Interviewer: What chemical problem does this site on the vegetative incompatibility protein HET-E-1, from Sordariomycetes, pose for a minibinder?

The target sequence is: MRLINVNTGSLETFFANIPPYAILSHTWGSDAEEVSYQDIQGGSTSKQGLGKLKFDGCCKQAKDDGYQYAWIDTCCIDNTNSVEVGEAINSMYRWYKEAAICYAFLSDASSGIETTFRKSRWFTRGWTLQELLAPVKLNFYDKDWQFLNSRTKCQAGFVPSDGIS

The starting binder is: NLMKELKEKMKRLKELADEFVELASKWNKGADPYKMDDVYRKMDQTAIEILFIMLQDPEANKVGEELLKKLSEEFDKKMEEVKKQ

This is the structural model for those sequences.
Amino acid sequence: MRLINVNTGSLETFFANIPPYAILSHTWGSDAEEVSYQDIQGGSTSKQGLGKLKFDGCCKQAKDDGYQYAWIDTCCIDNTNSVEVGEAINSMYRWYKEAAICYAFLSDASSGIETTFRKSRWFTRGWTLQELLAPVKLNFYDKDWQFLNSRTKCQAGFVPSDGIS
Amino acid sequence: NLMKELKEKMKRLKELADEFVELASKWNKGADPYKMDDVYRKMDQTAIEILFIMLQDPEANKVGEELLKKLSEEFDKKMEEVKKQ
């Protein structure tokens, strides 16, 4: 499994002992806008707009929540490798399930306008089931990474000693 | 009553999930991909309806989380059993 180090922006590969990580749920923009595996491997941050906002905001949110790693499908899967893509699709439900938290990024929502949350395309894009059901904790964020809502409002129980609630 | 509505939609979601598992078990024997997609879309819609109930009420949120976790675990287990066939 390949993860983003949220402090360096670099990719790190884990074969076992997967560290706690945040996982992004989002609706894809154009390929030119999304931050890709190749962009990170090349050390390039030439992408601008929504894809850059999602990448930087996801890393910042994960860091603020006390995680060192994040997963974003456009970054963590080499889309030019059809074998890797096939293996990732087969593993993706498990990766959402095993994540410490899922961030649902709603590019068409605003925290100042309540009705935009319920009308988001995130709820109609399809393939929502694995990203809605699998995560143990699911938080929704708007286009500016402002908190909108949580599926997991009343999570009681013991917090691990490494400090994420 | 939101709690009654939640439990009815959870029952519906479980029925759809069981239907999807059965269709998936027949994948190598000519399962209908359009019907599998249709069942999956209905599961997705039902799950979103459950979410919006859970967002309205703290008790519905608590109960919904517990029921979704159980359903997710049961569905995952059944799908893994299908993959072994």

Designer: The binder has to cover a hydrophobic patch while satisfying the polar groups around it. The target's Phe117, Phe123, Leu129, Leu132, Leu133 and Phe140 supply the greasy surface, bordered by exposed backbone and a loop carrying Arg151 and Lys153. The starting binder meets them with its second and third helices. All structures and binding effects here are computed predictions, with no experimental measurement behind them.

Interviewer: The first step changes the binder's lysine 83 to arginine. What happens?

Designer: Predicted binding is essentially unchanged. Lys83, at the end of the third helix, only grazes the target's Asn90, and arginine keeps the charge but finds no lasting partner. The starting design remains the current lead.

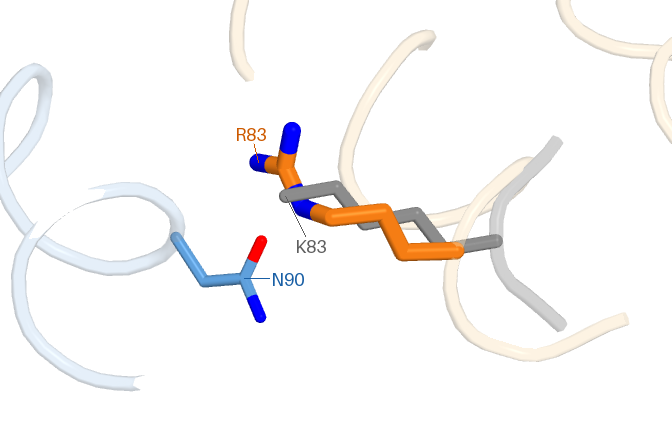
Lysine 83 to arginine beside Asn90, with the old side chain gray, the new one orange and target residues blue. Only one of the repeated predictions is pictured each time, with dashes for its possible hydrogen bonds; only those that persist from model to model count as bonds in the text.

Interviewer: What about phenylalanine 52 to histidine, with aspartate 76 to asparagine?

Designer: That variant is predicted to bind far more weakly. Phe52, on the second helix, rests against the target's Phe117, Arg118 and Phe123, while Asp76, on the third, touches its Tyr93 and forms a salt bridge with its Lys97. Histidine is more polar and asparagine lacks the charge, so either could be responsible. No reliable bound arrangement emerges to show new contacts.

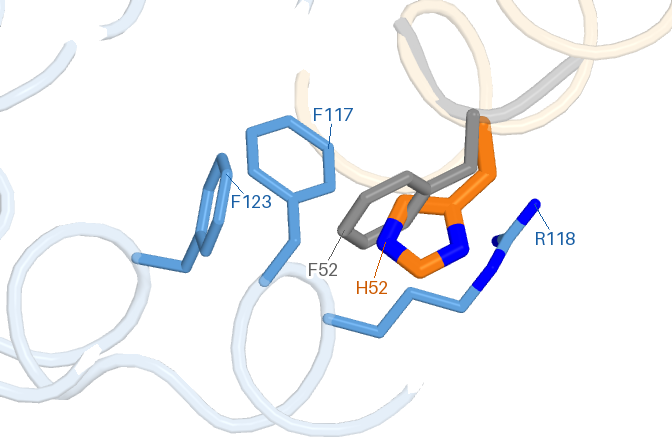
Phenylalanine 52 to histidine, overlaid on the lead's pose, with the target's Phe117, Arg118 and Phe123.

Interviewer: And methionine 43 to histidine, plus glutamate 65 to valine?

Designer: Predicted binding is sharply reduced, and the binder's placement becomes uncertain. Met43, on the second helix, lies against the target's Leu129, and Glu65, on the third, pairs with its Arg151. Histidine brings polarity to a greasy contact, and valine cannot form a salt bridge, but their effects can't be separated.

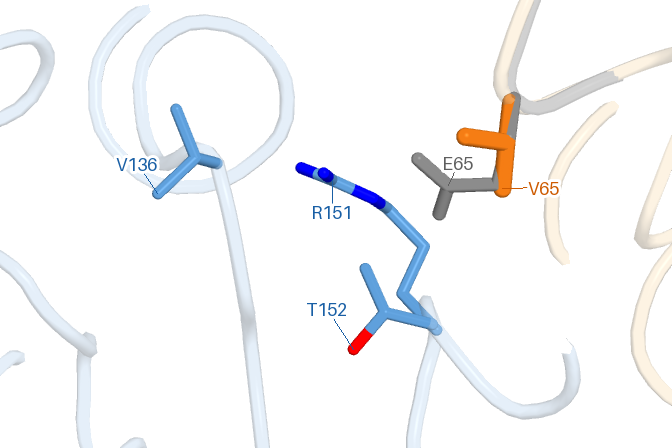
Glutamate 65 to valine, overlaid on the lead's pose, near the target's Val136, Arg151 and Thr152.

Interviewer: Suppose we change leucine 51 to phenylalanine and phenylalanine 52 to tyrosine.

Designer: This is expected to be a much weaker binder. Leu51, on the second helix, nestles among the target's Phe123, Leu132, Phe140 and Arg151. A ring there, or a hydroxyl on neighboring Phe52, may crowd the patch, though there is no trustworthy pose to confirm it.

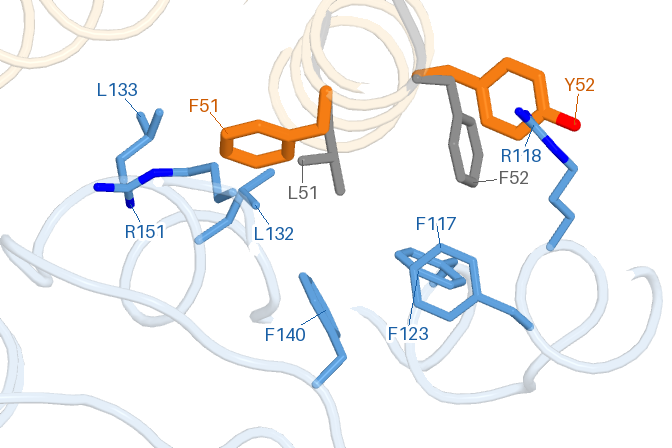
Leucine 51 to phenylalanine and phenylalanine 52 to tyrosine, overlaid on the lead's pose, with the target's Phe117, Phe123, Leu132 and Phe140.

Interviewer: How does isoleucine 48 to methionine do, alongside glutamate 65 to phenylalanine?

Designer: It underperforms badly in silico, with no clear docking position. Ile48, on the second helix, leans on the target's Phe123, and methionine is longer and more flexible. Phenylalanine gives up the salt bridge to the target's Arg151. Both hydrophobic replacements for Glu65 fare poorly, which suggests its charge matters, but neither comes alone.

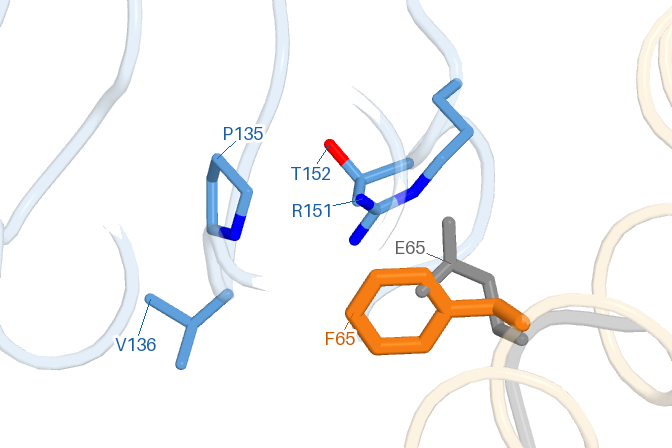
Glutamate 65 to phenylalanine, overlaid on the lead's pose, near the target's Pro135, Val136, Arg151 and Thr152.

Interviewer: Take leucine 51 to tryptophan by itself.

Designer: It is predicted to bind much worse, and here a single mutation accounts for it. The model can no longer seat the binder with confidence. The space between the target's Phe123, Leu132 and Phe140 probably accommodates leucine but not a rigid double ring.

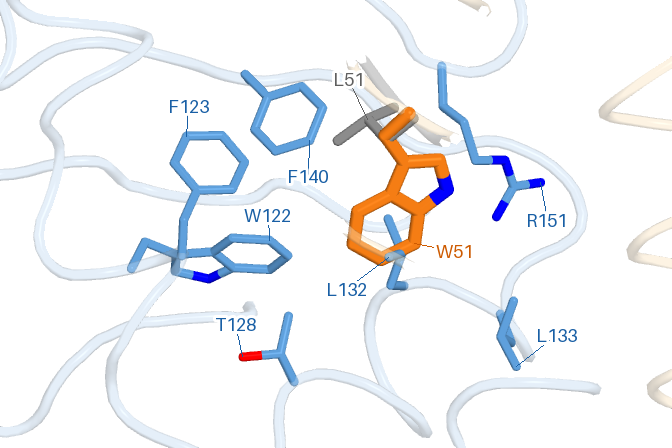
Leucine 51 to tryptophan, overlaid on the lead's pose, among the target's Phe123, Leu132, Phe140 and Arg151.

Interviewer: Next come tyrosine 40 to aspartate and leucine 55 to tyrosine.

Designer: Predicted binding is greatly reduced, leaving the pose unresolved. At one end of the second helix, Tyr40 covers the target's Trp127 and Leu129; at the other, Leu55 meets its Phe117 and Asn149. Aspartate swaps a broad ring for a small charge, while tyrosine adds bulk. Either might disrupt the fit.

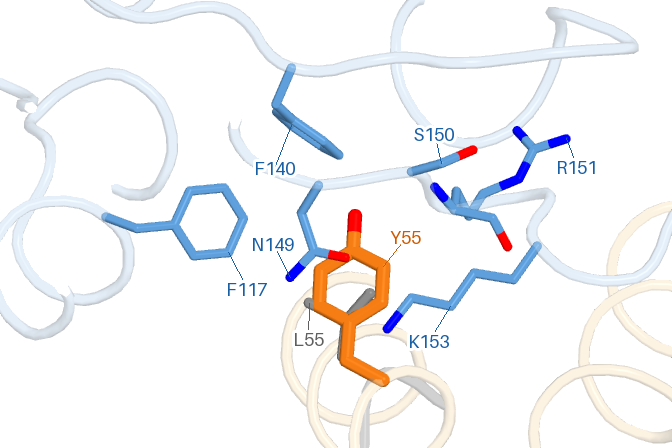
Leucine 55 to tyrosine, overlaid on the lead's pose, near the target's Phe117, Phe140, Asn149 and Lys153.

Interviewer: What if isoleucine 48 to methionine is paired with aspartate 76 to phenylalanine?

Designer: The pair is predicted to bind far more weakly, again without a dependable pose. Methionine alters the shape facing the target's Phe123, and phenylalanine cannot keep the salt bridge to its Lys97. Methionine 48 features in two poor variants, but always with an acid removed, so its own effect stays unknown.

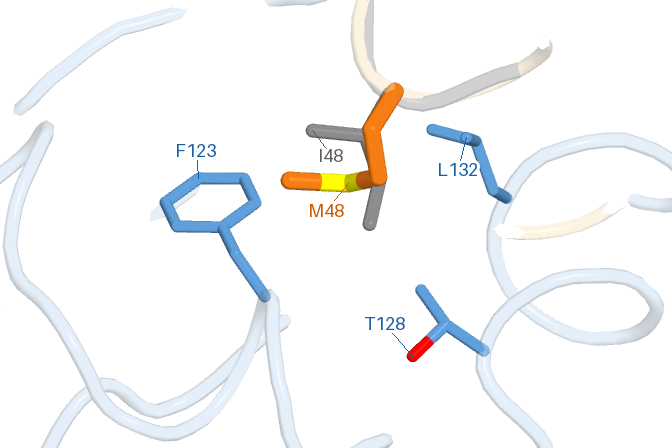
Isoleucine 48 to methionine, overlaid on the lead's pose, with the target's Phe123, Thr128 and Leu132.

Interviewer: And proline 58 to alanine?

Designer: That is expected to be a weaker binder, and its placement is doubtful. Pro58 has no persistent contact with the target, so contacts don't explain this. It sits near the start of the third helix, where proline's rigidity may help set the turn.

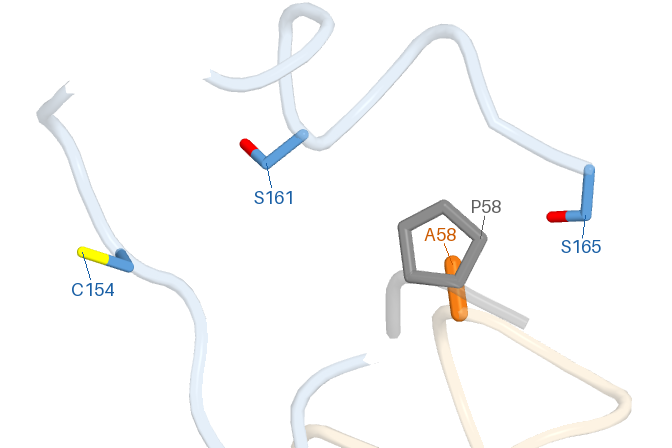
Proline 58 to alanine, with the target's Cys154, Ser161 and Ser165.

Interviewer: How about leucine 55 to methionine with proline 58 to glutamine?

Designer: Predicted binding is reduced, and no pose is convincing. Methionine stays hydrophobic but may fit less neatly against the target's Phe117 and Asn149. Given the alanine result, losing the proline could be enough by itself.

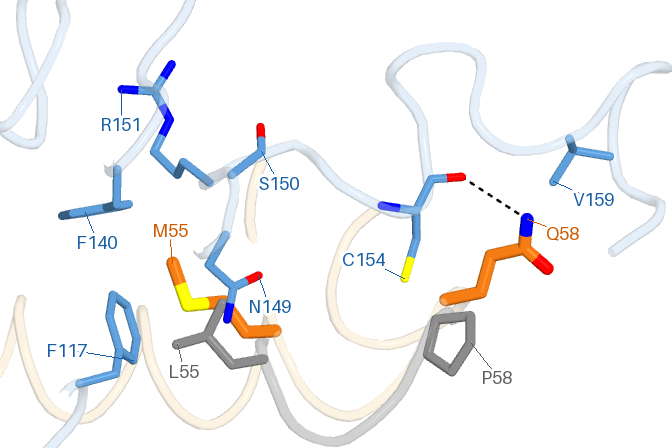
Leucine 55 to methionine and proline 58 to glutamine, near the target's Phe117, Asn149 and Cys154.

Interviewer: What does leucine 51 to isoleucine do?

Designer: It is predicted to bind far worse, with no settled position on the target. Isoleucine matches leucine in size but branches nearer the backbone. Taken with the larger replacements, this suggests that the hollow by the target's Phe123 and Leu132 selects for shape as well as greasiness.

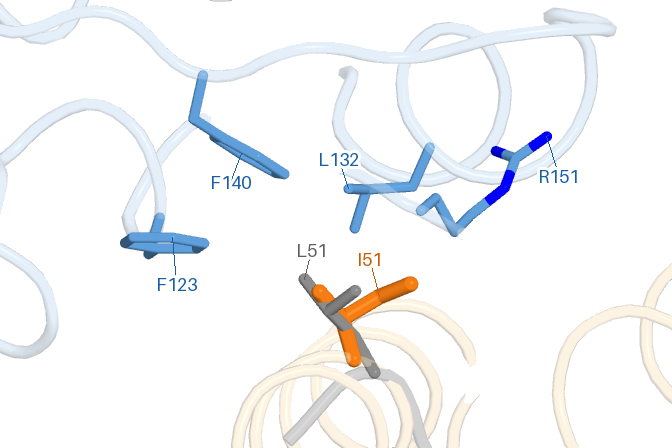
Leucine 51 to isoleucine among the target's Phe123, Leu132, Phe140 and Arg151.

Interviewer: Now aspartate 44 to arginine, together with lysine 83 to arginine.

Designer: This design is predicted to bind more tightly and becomes the current lead, with both mutations kept. Asp44, on the second helix, hydrogen-bonds to the backbone of the target's Thr128 and Leu129. Arginine instead reaches the backbone of Thr124 and Arg125, while lying along Thr124, Thr128 and Leu129. Its long side chain can both cover surface and donate hydrogen bonds to carbonyls.

The binder's Tyr40 also leaves the target's Trp127 and gains hydrogen bonds to Gln130 and the Gly126 backbone. Since Arg83 makes no stable contact and is neutral alone, Arg44 is the likelier cause.

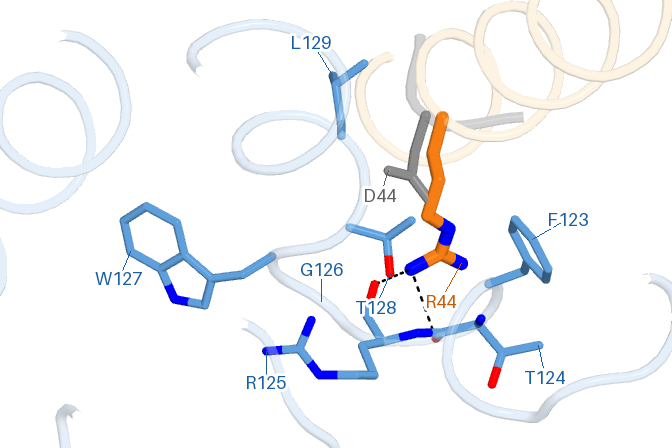
Aspartate 44 to arginine beside the target's Thr124, Arg125, Thr128 and Leu129.

Interviewer: From that lead, what about glutamine 45 to glutamate?

Designer: Predicted binding is greatly improved, and this becomes the current lead. Neither side chain at this second-helix position stays in touch with the target. Elsewhere, the binder's Phe20 now settles on the target's Leu129 and Leu133, and its Tyr34 meets Ile89, while Arg44 lets go of Thr128. The new charge may subtly reposition the binder's helices, but the contacts don't reveal how.

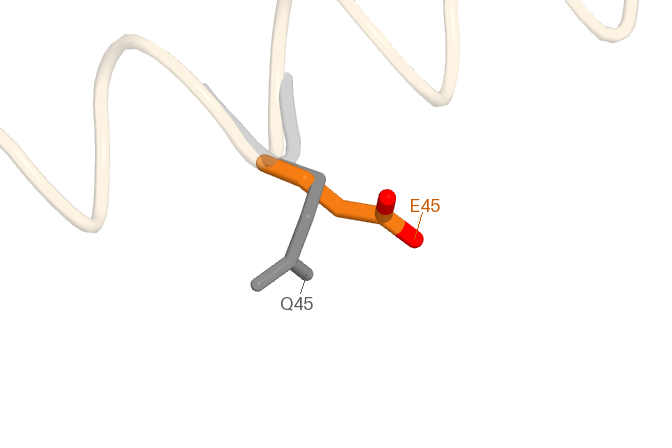
Glutamine 45 to glutamate, with no target residue close enough to be drawn.

Interviewer: And valine 21 to threonine?

Designer: It underperforms the current lead by a wide margin in silico. Neither residue at this first-helix position engages the target, yet the new Phe20 and Tyr34 contacts vanish, and Arg44 returns to the target's Thr128. Replacing a methyl with a hydroxyl may unsettle the helix that presents Phe20.

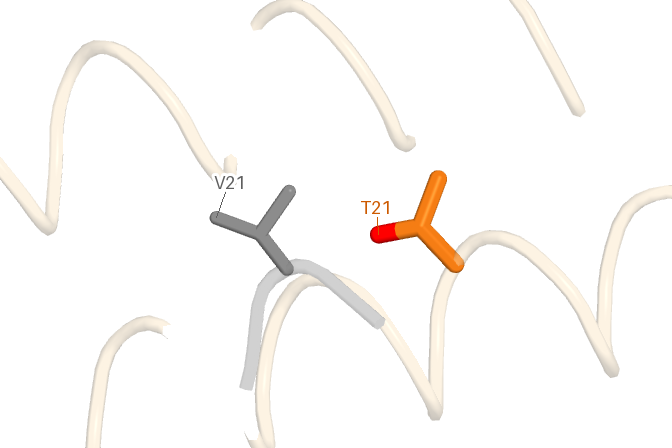
Valine 21 to threonine, with the earlier binder overlaid on the new pose and no target residue close enough to be drawn.

Interviewer: Consider leucine 51 to asparagine and leucine 68 to isoleucine.

Designer: The result is expected to be a far weaker binder, with no credible pose. Asparagine would put a polar amide into the hydrophobic hollow that Leu51 fills. Isoleucine reshapes the third helix's contact with the target's Leu133. Earlier steps make position 51 the natural suspect, without clearing position 68.

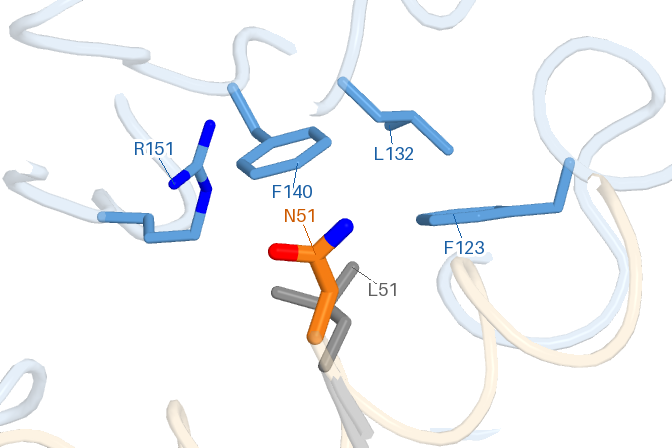
Leucine 51 to asparagine among the target's Phe123, Leu132, Phe140 and Arg151.

Interviewer: What follows from leucine 55 to glutamate and phenylalanine 75 to leucine?

Designer: Predicted binding is steeply reduced, and the complex is poorly defined. Glutamate would place a charge against the target's Phe117. In the current lead, Phe75 on the third helix spans the target's Tyr93, Leu129, Gln130 and Leu133, which the smaller leucine may not manage. Both are plausible costs.

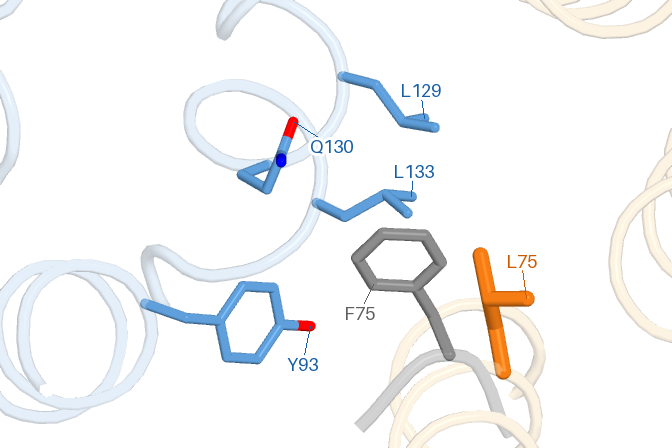
Phenylalanine 75 to leucine, overlaid on the lead's pose, with the target's Tyr93, Leu129, Gln130 and Leu133.

Interviewer: And phenylalanine 20 to leucine, with asparagine 61 to lysine?

Designer: That variant is predicted to bind much more weakly, and cannot be placed reliably. Leucine offers less surface to the target's Leu129 and Leu133. Asn61, on the third helix, hydrogen-bonds to the backbone of the target's Arg151 and Lys153; lysine would replace that compact amide with a positive charge beside two basic residues. Either could explain it.

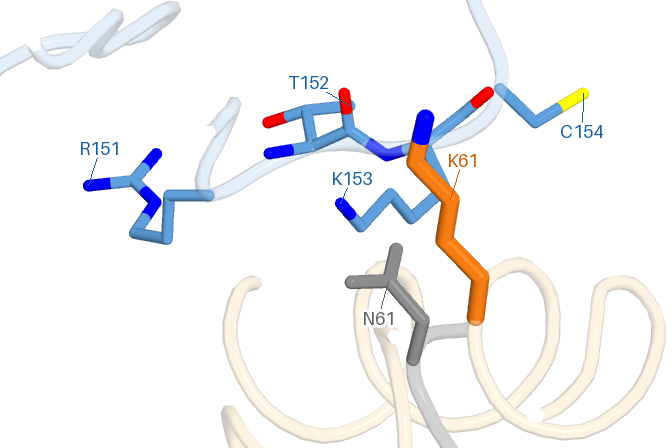
Asparagine 61 to lysine, overlaid on the lead's pose, beside the target's Arg151, Thr152, Lys153 and Cys154.

Interviewer: How do alanine 31 to valine and phenylalanine 75 to tyrosine fare?

Designer: Together they outperform the current lead in silico, and both are kept. Tyr75 preserves the ring's contacts and adds a hydrogen bond to the target's Gln130. The binder's Tyr40 loses its own bond to Gln130, Tyr34 loses one to Asn90, and Asp76 loses its salt bridge to Lys97. Position 31, in a loop, stays clear of the target. The hydroxyl is an appealing explanation, but valine could contribute indirectly.

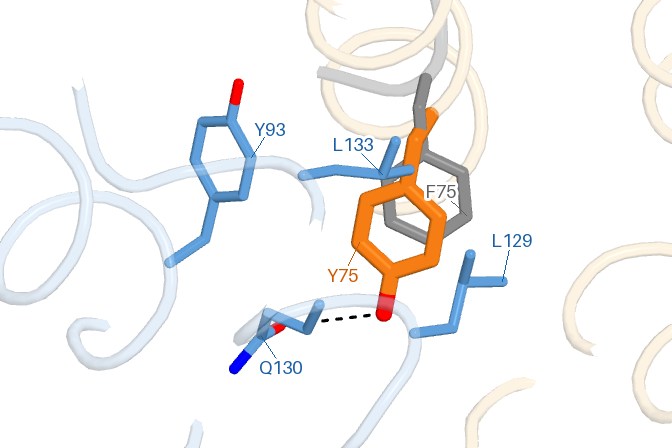
Phenylalanine 75 to tyrosine with the target's Tyr93, Leu129, Gln130 and Leu133.

Interviewer: Which design comes out best overall?

Designer: That one, which carries Val31, Arg44, Glu45, Tyr75 and Arg83. It is predicted to bind far better than the starting design, with a confidently modelled interface.

Its sequence is: NLMKELKEKMKRLKELADEFVELASKWNKGVDPYKMDDVYRKMRETAIEILFIMLQDPEANKVGEELLKKLSEEYDKKMEEVRKQ

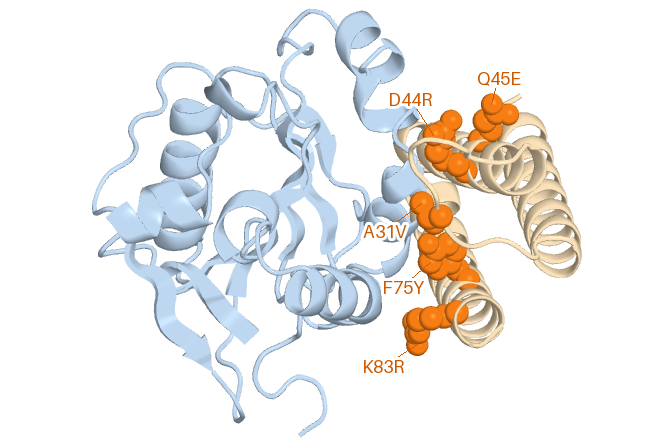
The whole final complex, with the target pale blue, the binder pale orange and side chains that differ from the start as orange spheres.

Interviewer: So what does this target want from a binder?

Designer: The predictions favor a closely fitted hydrophobic center. The clearest preference is leucine at binder position 51, against the target's Phe123, Leu132 and Phe140, flanked by Ile48, Phe52 and Leu55. The binder's Phe20, Tyr40, Met43, Leu68 and Tyr75 cover the surface around the target's Leu129 and Leu133.

At the rim, they favor arginine at 44 reaching the target's backbone, asparagine at 61 and glutamate at 65 meeting its Arg151 loop, and a ring at 75 able to hydrogen-bond to its Gln130. Much of that rests on paired mutations, so individual preferences are tentative. Away from the interface, they favor Val21, Glu45 and Pro58, probably for the binder's own shape.

They argue against extra bulk, altered branching or polarity in the center, against stripping polar partners from the rim, and against assuming that a residue is free to change because it doesn't touch the target.